Substitutions in a nanobody against a bacterial ricin B lectin domain protein

The target was a bacterial ricin B lectin domain-containing protein.

Target sequence: MKPFFILAVAFLSTTSTVVQSAETENIAEVMLAASLDESRGYCLDIAGGKGALAPIERGLQAHTCYNYTGEILEDQGFDLSLISKGVFRISYFDVCMSASSLEQNASLQLEECNSSETQQFELKDNGQLSLNGAPNLCVTVDGENKKEGRGGTPVHVMRPVSLQLCDDSKSDYQQWIIKSL

Starting nanobody, numbered sequentially along the chain: QVKLEESGGGSVQTGGSLRLTCAASGRTDSLRLMGWFRQAPGKEREFVSGINRTGLRKGYADSVKGRFTISRDNAKNTVDLQMNSLKPEDTAIYYCAAAEKSRSLGNEKHYDYWGQGTQVTVSS

None of these nanobodies was made or assayed, so all structures and effects on binding are predictions.

The first mutant combined N52R, R57A and K58V in CDR2. Asn52 had hydrogen-bonded to the backbone of target Tyr92, and Lys58 had only grazed the target. Arg57 had hydrogen-bonded to the backbone of target Ala52 and Ala54 while lying against Ile56, Tyr92 and Phe93. The result was a large predicted loss, with no reliable pose. Removing arginine's reach and bonding groups was a likely cause, though the substitutions could not be separated.

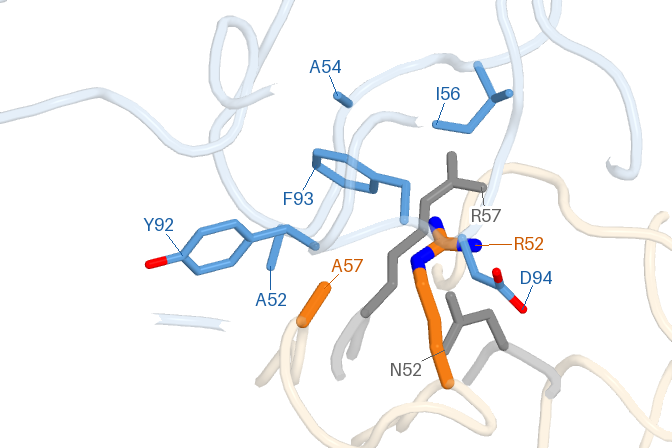
R57A and N52R near target Ala52, Ala54, Tyr92 and Phe93, with old side chains gray, new ones orange and target residues blue. Only one of the repeated predictions is pictured each time, with dashes for its possible hydrogen bonds; only those that persist from model to model count as bonds in the text.

The starting design remained the template, the best so far, and N52D changed only the asparagine bonded to target Tyr92. This was predicted to be very harmful, leaving the placement uncertain. Aspartate has nearly the same shape but cannot donate a hydrogen bond, and its charge may also have been unwelcome near target Asp94.

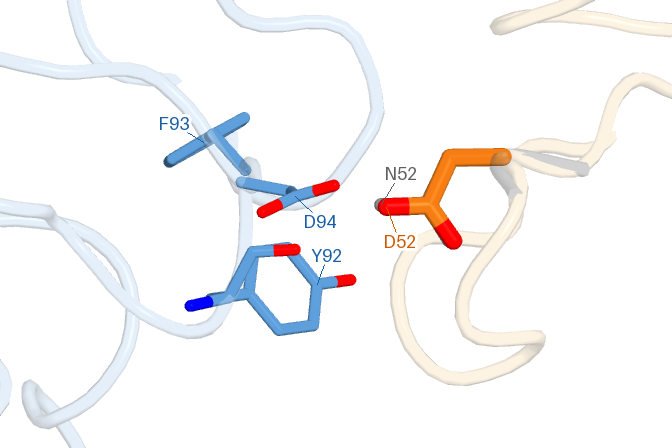
N52D, overlaid on the template's pose, near target Tyr92, Phe93 and Asp94.

D112N removed a charge from CDR3, at a residue with no steady target contact. It was computed to be strongly unfavorable, and no dependable complex emerged. The contacts did not explain this.

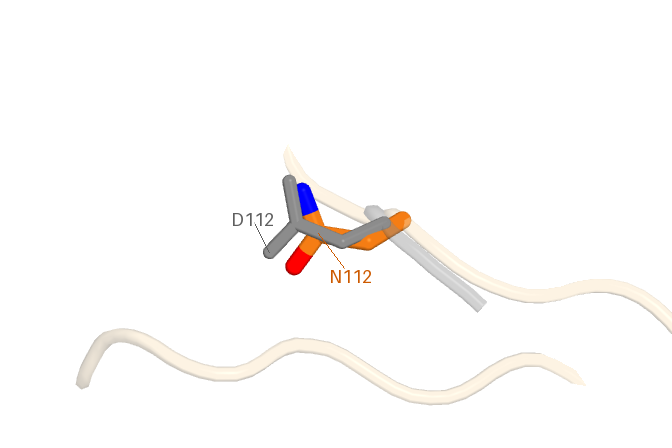
D112N, with no target residue near enough to draw.

K101I, R103L and L105P came together in CDR3. Lys101 had rested on target Glu112, Arg103 had brushed Ile56 and Glu57, and Leu105 had lain against Ala52 and Leu53. Predicted affinity was far lower, and the pose was unresolved. Losing positive charges beside an acidic surface could have been responsible, as could proline's constraint on the loop.

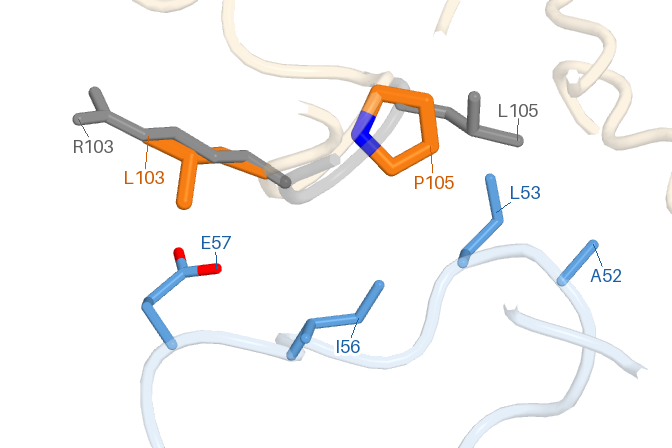
R103L and L105P, overlaid on the template's pose, near target Ala52, Leu53, Ile56 and Glu57.

E100Y replaced a CDR3 glutamate that had scarcely reached target Glu112. The substitution was predicted to be highly deleterious, with no trustworthy pose. So faint a contact offered little explanation, although a bulky ring might have disturbed the loop.

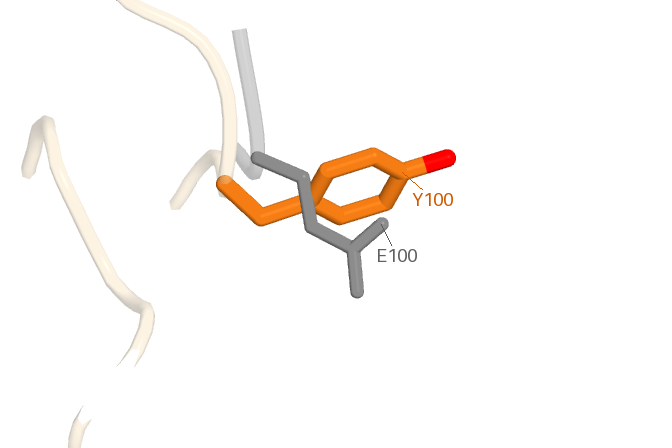
E100Y, with no target residue close enough to show.

The next mutant paired L56V in CDR2 with S104Y in CDR3. Leu56 had leaned on target Tyr92, and Ser104 had hydrogen-bonded to target Glu57. A large predicted loss followed, and the nanobody could not be placed with confidence. Tyrosine may have been too big for the serine's site, but the shorter valine could also have contributed.

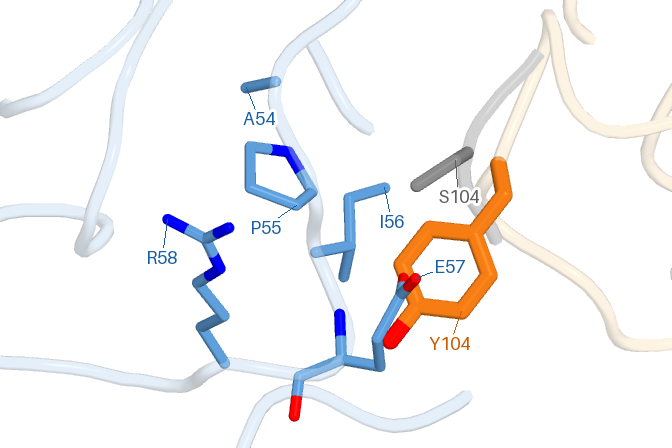
S104Y, overlaid on the template's pose, near target Pro55, Ile56 and Glu57.

D29P and S30I changed CDR1 residues that had no stable target contact, while L56K replaced the leucine against target Tyr92. Together they were predicted to be helpful, and this mutant became the template. Lys56 now hydrogen-bonded to target Ser91, whereas Pro29 and Ile30 still made no steady contact. The new bond may have helped, but so might a change in the shape of CDR1.

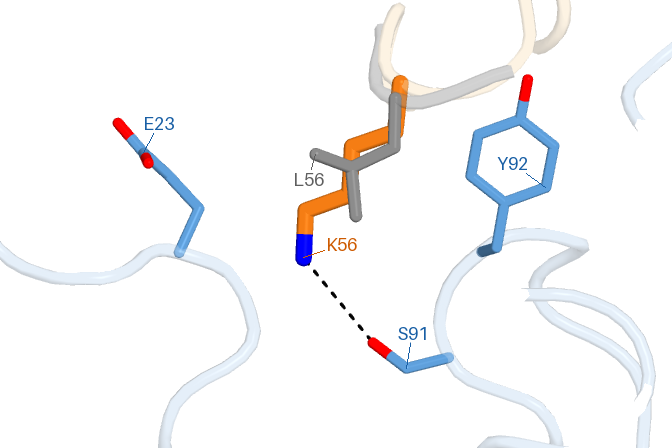
L56K near target Glu23, Ser91 and Tyr92.

H110F altered a CDR3 histidine that had rested against target Glu57. Predicted affinity was higher, and the substitution was carried forward. Phe110 lay against the same glutamate. Its larger, nonpolar ring perhaps covered the carbon portion of that side chain better.

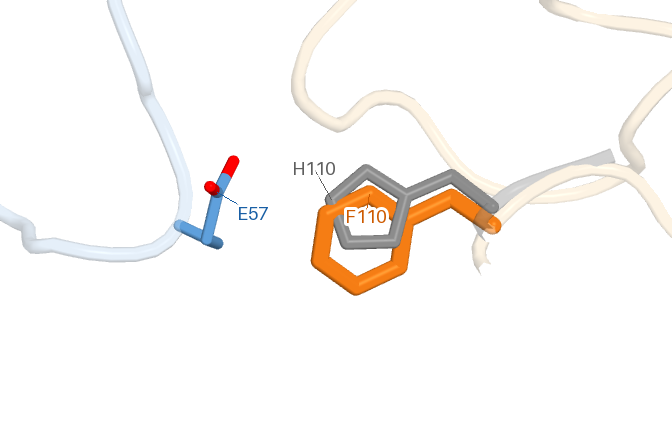
H110F beside target Glu57.

N52W and R57I returned to CDR2, where the old side chains had hydrogen-bonded to the target backbone at Tyr92, Ala52 and Ala54. The pair was computed to be very unfavorable. Trp52 touched target Ile56 and Phe93, and Ile57 touched Ala52, Glu74, Tyr92 and Phe93, but the backbone bonds were gone. Binder Thr54 also lost target Asp94, while binder Lys56 left the like charge of target Arg89. Nonpolar contact apparently could not replace well-aimed hydrogen bonds.

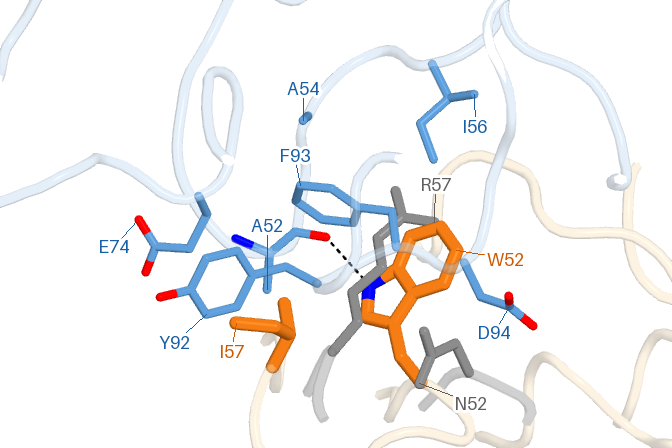
R57I and N52W near target Ala52, Ile56, Glu74, Tyr92 and Phe93.

S104T added a methyl group to the serine that, in this template, hydrogen-bonded to target Glu57 through both backbone and side chain. It was predicted to be harmful. Thr104 kept that bonding and also touched target Pro55, so no lost contact accounted for the result. The branched side chain may have strained a snug fit.

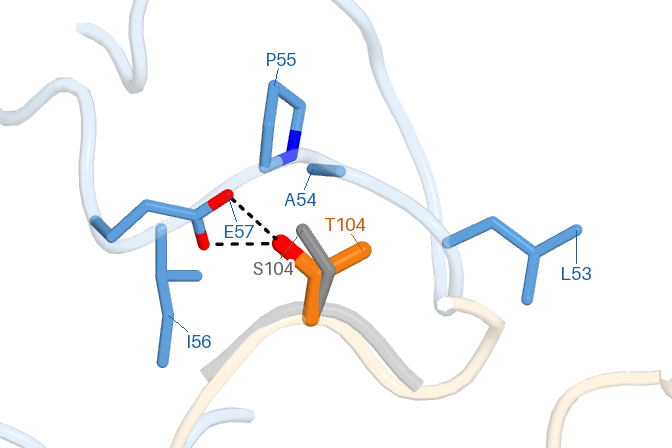
S104T near target Pro55, Ile56 and Glu57.

R103W, S104Y and L105M enlarged or reshaped a stretch of CDR3. Arg103 had rested on target Glu57, Ser104 had bonded to it, and Leu105 had touched target Ala52 and Leu53. Predicted affinity was much lower, with no settled pose. Crowding by the aromatic rings was plausible, as was the loss of charge, but neither was isolated.

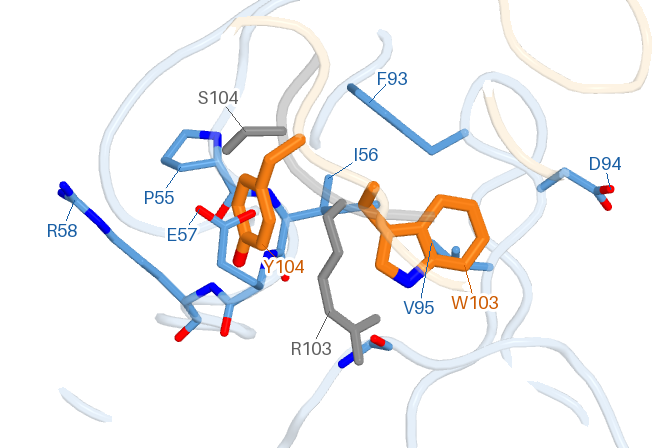
S104Y and R103W, overlaid on the template's pose, near target Pro55, Glu57, Phe93 and Val95.

T54N replaced the CDR2 threonine that had sat against target Asp94. The outcome was a predicted loss. Asn54 only skimmed target Arg89 and Asp94, suggesting that threonine's compact, branched shape filled this spot better.

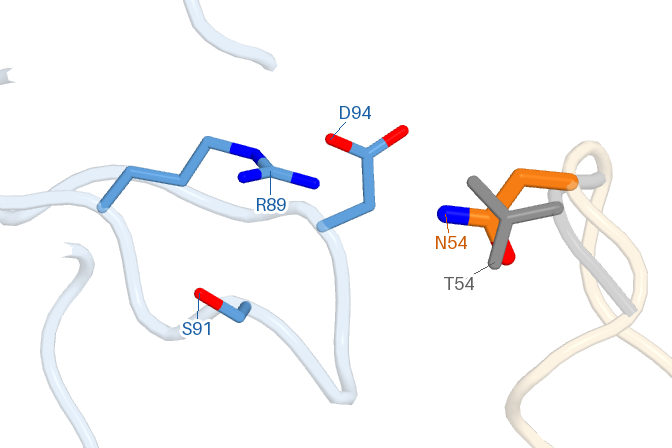
T54N near target Arg89, Ser91 and Asp94.

Another mutant carried R32H, S104R and F110Y. Arg32 in CDR1 had rested on target Glu112, while Ser104 and Phe110 had both engaged target Glu57. The combination was predicted to be strongly deleterious and gave no reliable arrangement. Arginine might have complemented Glu57 in charge, yet its bulk probably suited position 104 poorly. The other substitutions could have shared the blame.

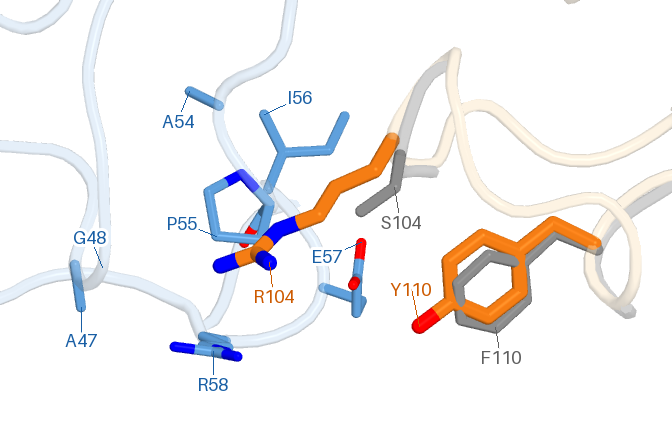
S104R and F110Y, overlaid on the template's pose, near target Pro55, Glu57 and Arg58.

L33D in CDR1 was combined with D112N in CDR3, both at positions without steady target contact. This pair was computed to be favorable and became the template. Neither new residue settled against the target, and binder Leu105 largely withdrew from target Ala52 and Leu53, so the contacts did not explain the predicted gain. D112N alone had been a large predicted loss in the starting design, so its effect seemed to depend on Asp33 or on the substitutions adopted since.

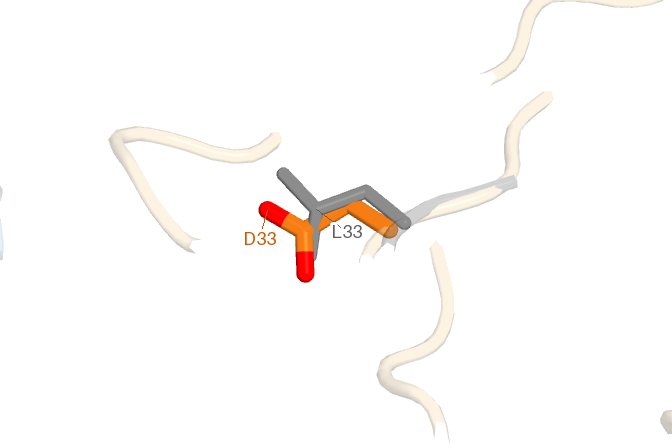
L33D, with no target residue within drawing range.

S104P and L105V changed the serine bonded to target Glu57 and the leucine that now only brushed target Ala52 and Leu53. They were predicted to be very harmful, and the pose became uncertain. Proline lacks both a hydroxyl and a backbone NH, so it probably broke the bonding to Glu57, although valine's share was unknown.

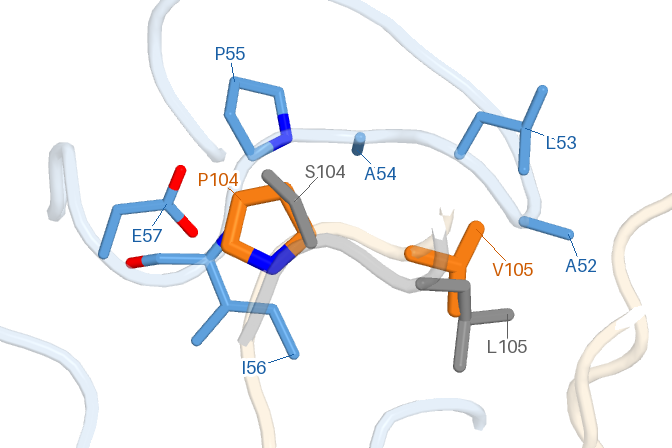
S104P and L105V, overlaid on the template's pose, near target Leu53, Pro55 and Glu57.

The best design therefore carried D29P, S30I, L33D, L56K, H110F and D112N. Its modelled interface was confident, and its predicted affinity was far higher than at the start.

Final sequence: QVKLEESGGGSVQTGGSLRLTCAASGRTPILRDMGWFRQAPGKEREFVSGINRTGKRKGYADSVKGRFTISRDNAKNTVDLQMNSLKPEDTAIYYCAAAEKSRSLGNEKFYNYWGQGTQVTVSS

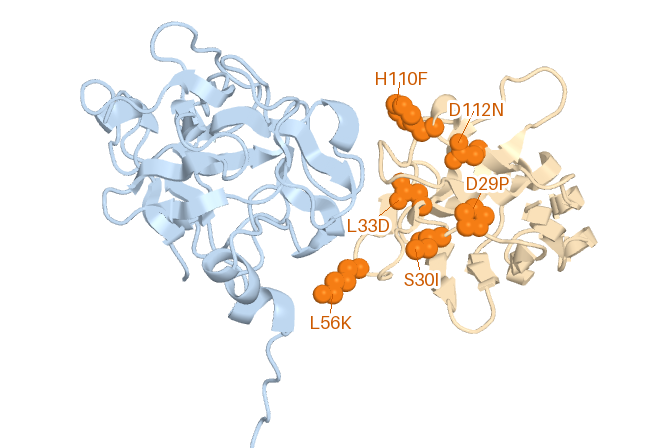
The final complex, with the target pale blue, the binder pale orange and side chains that differ from the start as orange spheres.

For this target, the predictions favored hydrogen-bond donors in CDR2: binder Asn52 for the backbone of target Tyr92, and the long Arg57 for the backbone of target Ala52 and Ala54. Beside them, compact Thr54 suited target Asp94, and framework Phe47 covered target Leu53. Around target Glu57, they favored a small serine at binder position 104 and a nonpolar ring at 110.

Positive side chains met the target's acidic surface in the final model. Binder Arg32 formed a salt bridge with Asp94 and Arg103 with Glu111, while binder Lys101 and the backbone of Ser102 engaged target Glu112. These roles were not tested by single substitutions, and the Lys56 bond was no longer evident in that model.

The predictions argued against a negative charge at binder position 52, against trading the CDR2 donors for hydrophobic groups, and against anything larger than serine at 104. They also favored judging binder positions with little contact, such as 100 and 112, in the context of the whole design rather than treating them as free to change.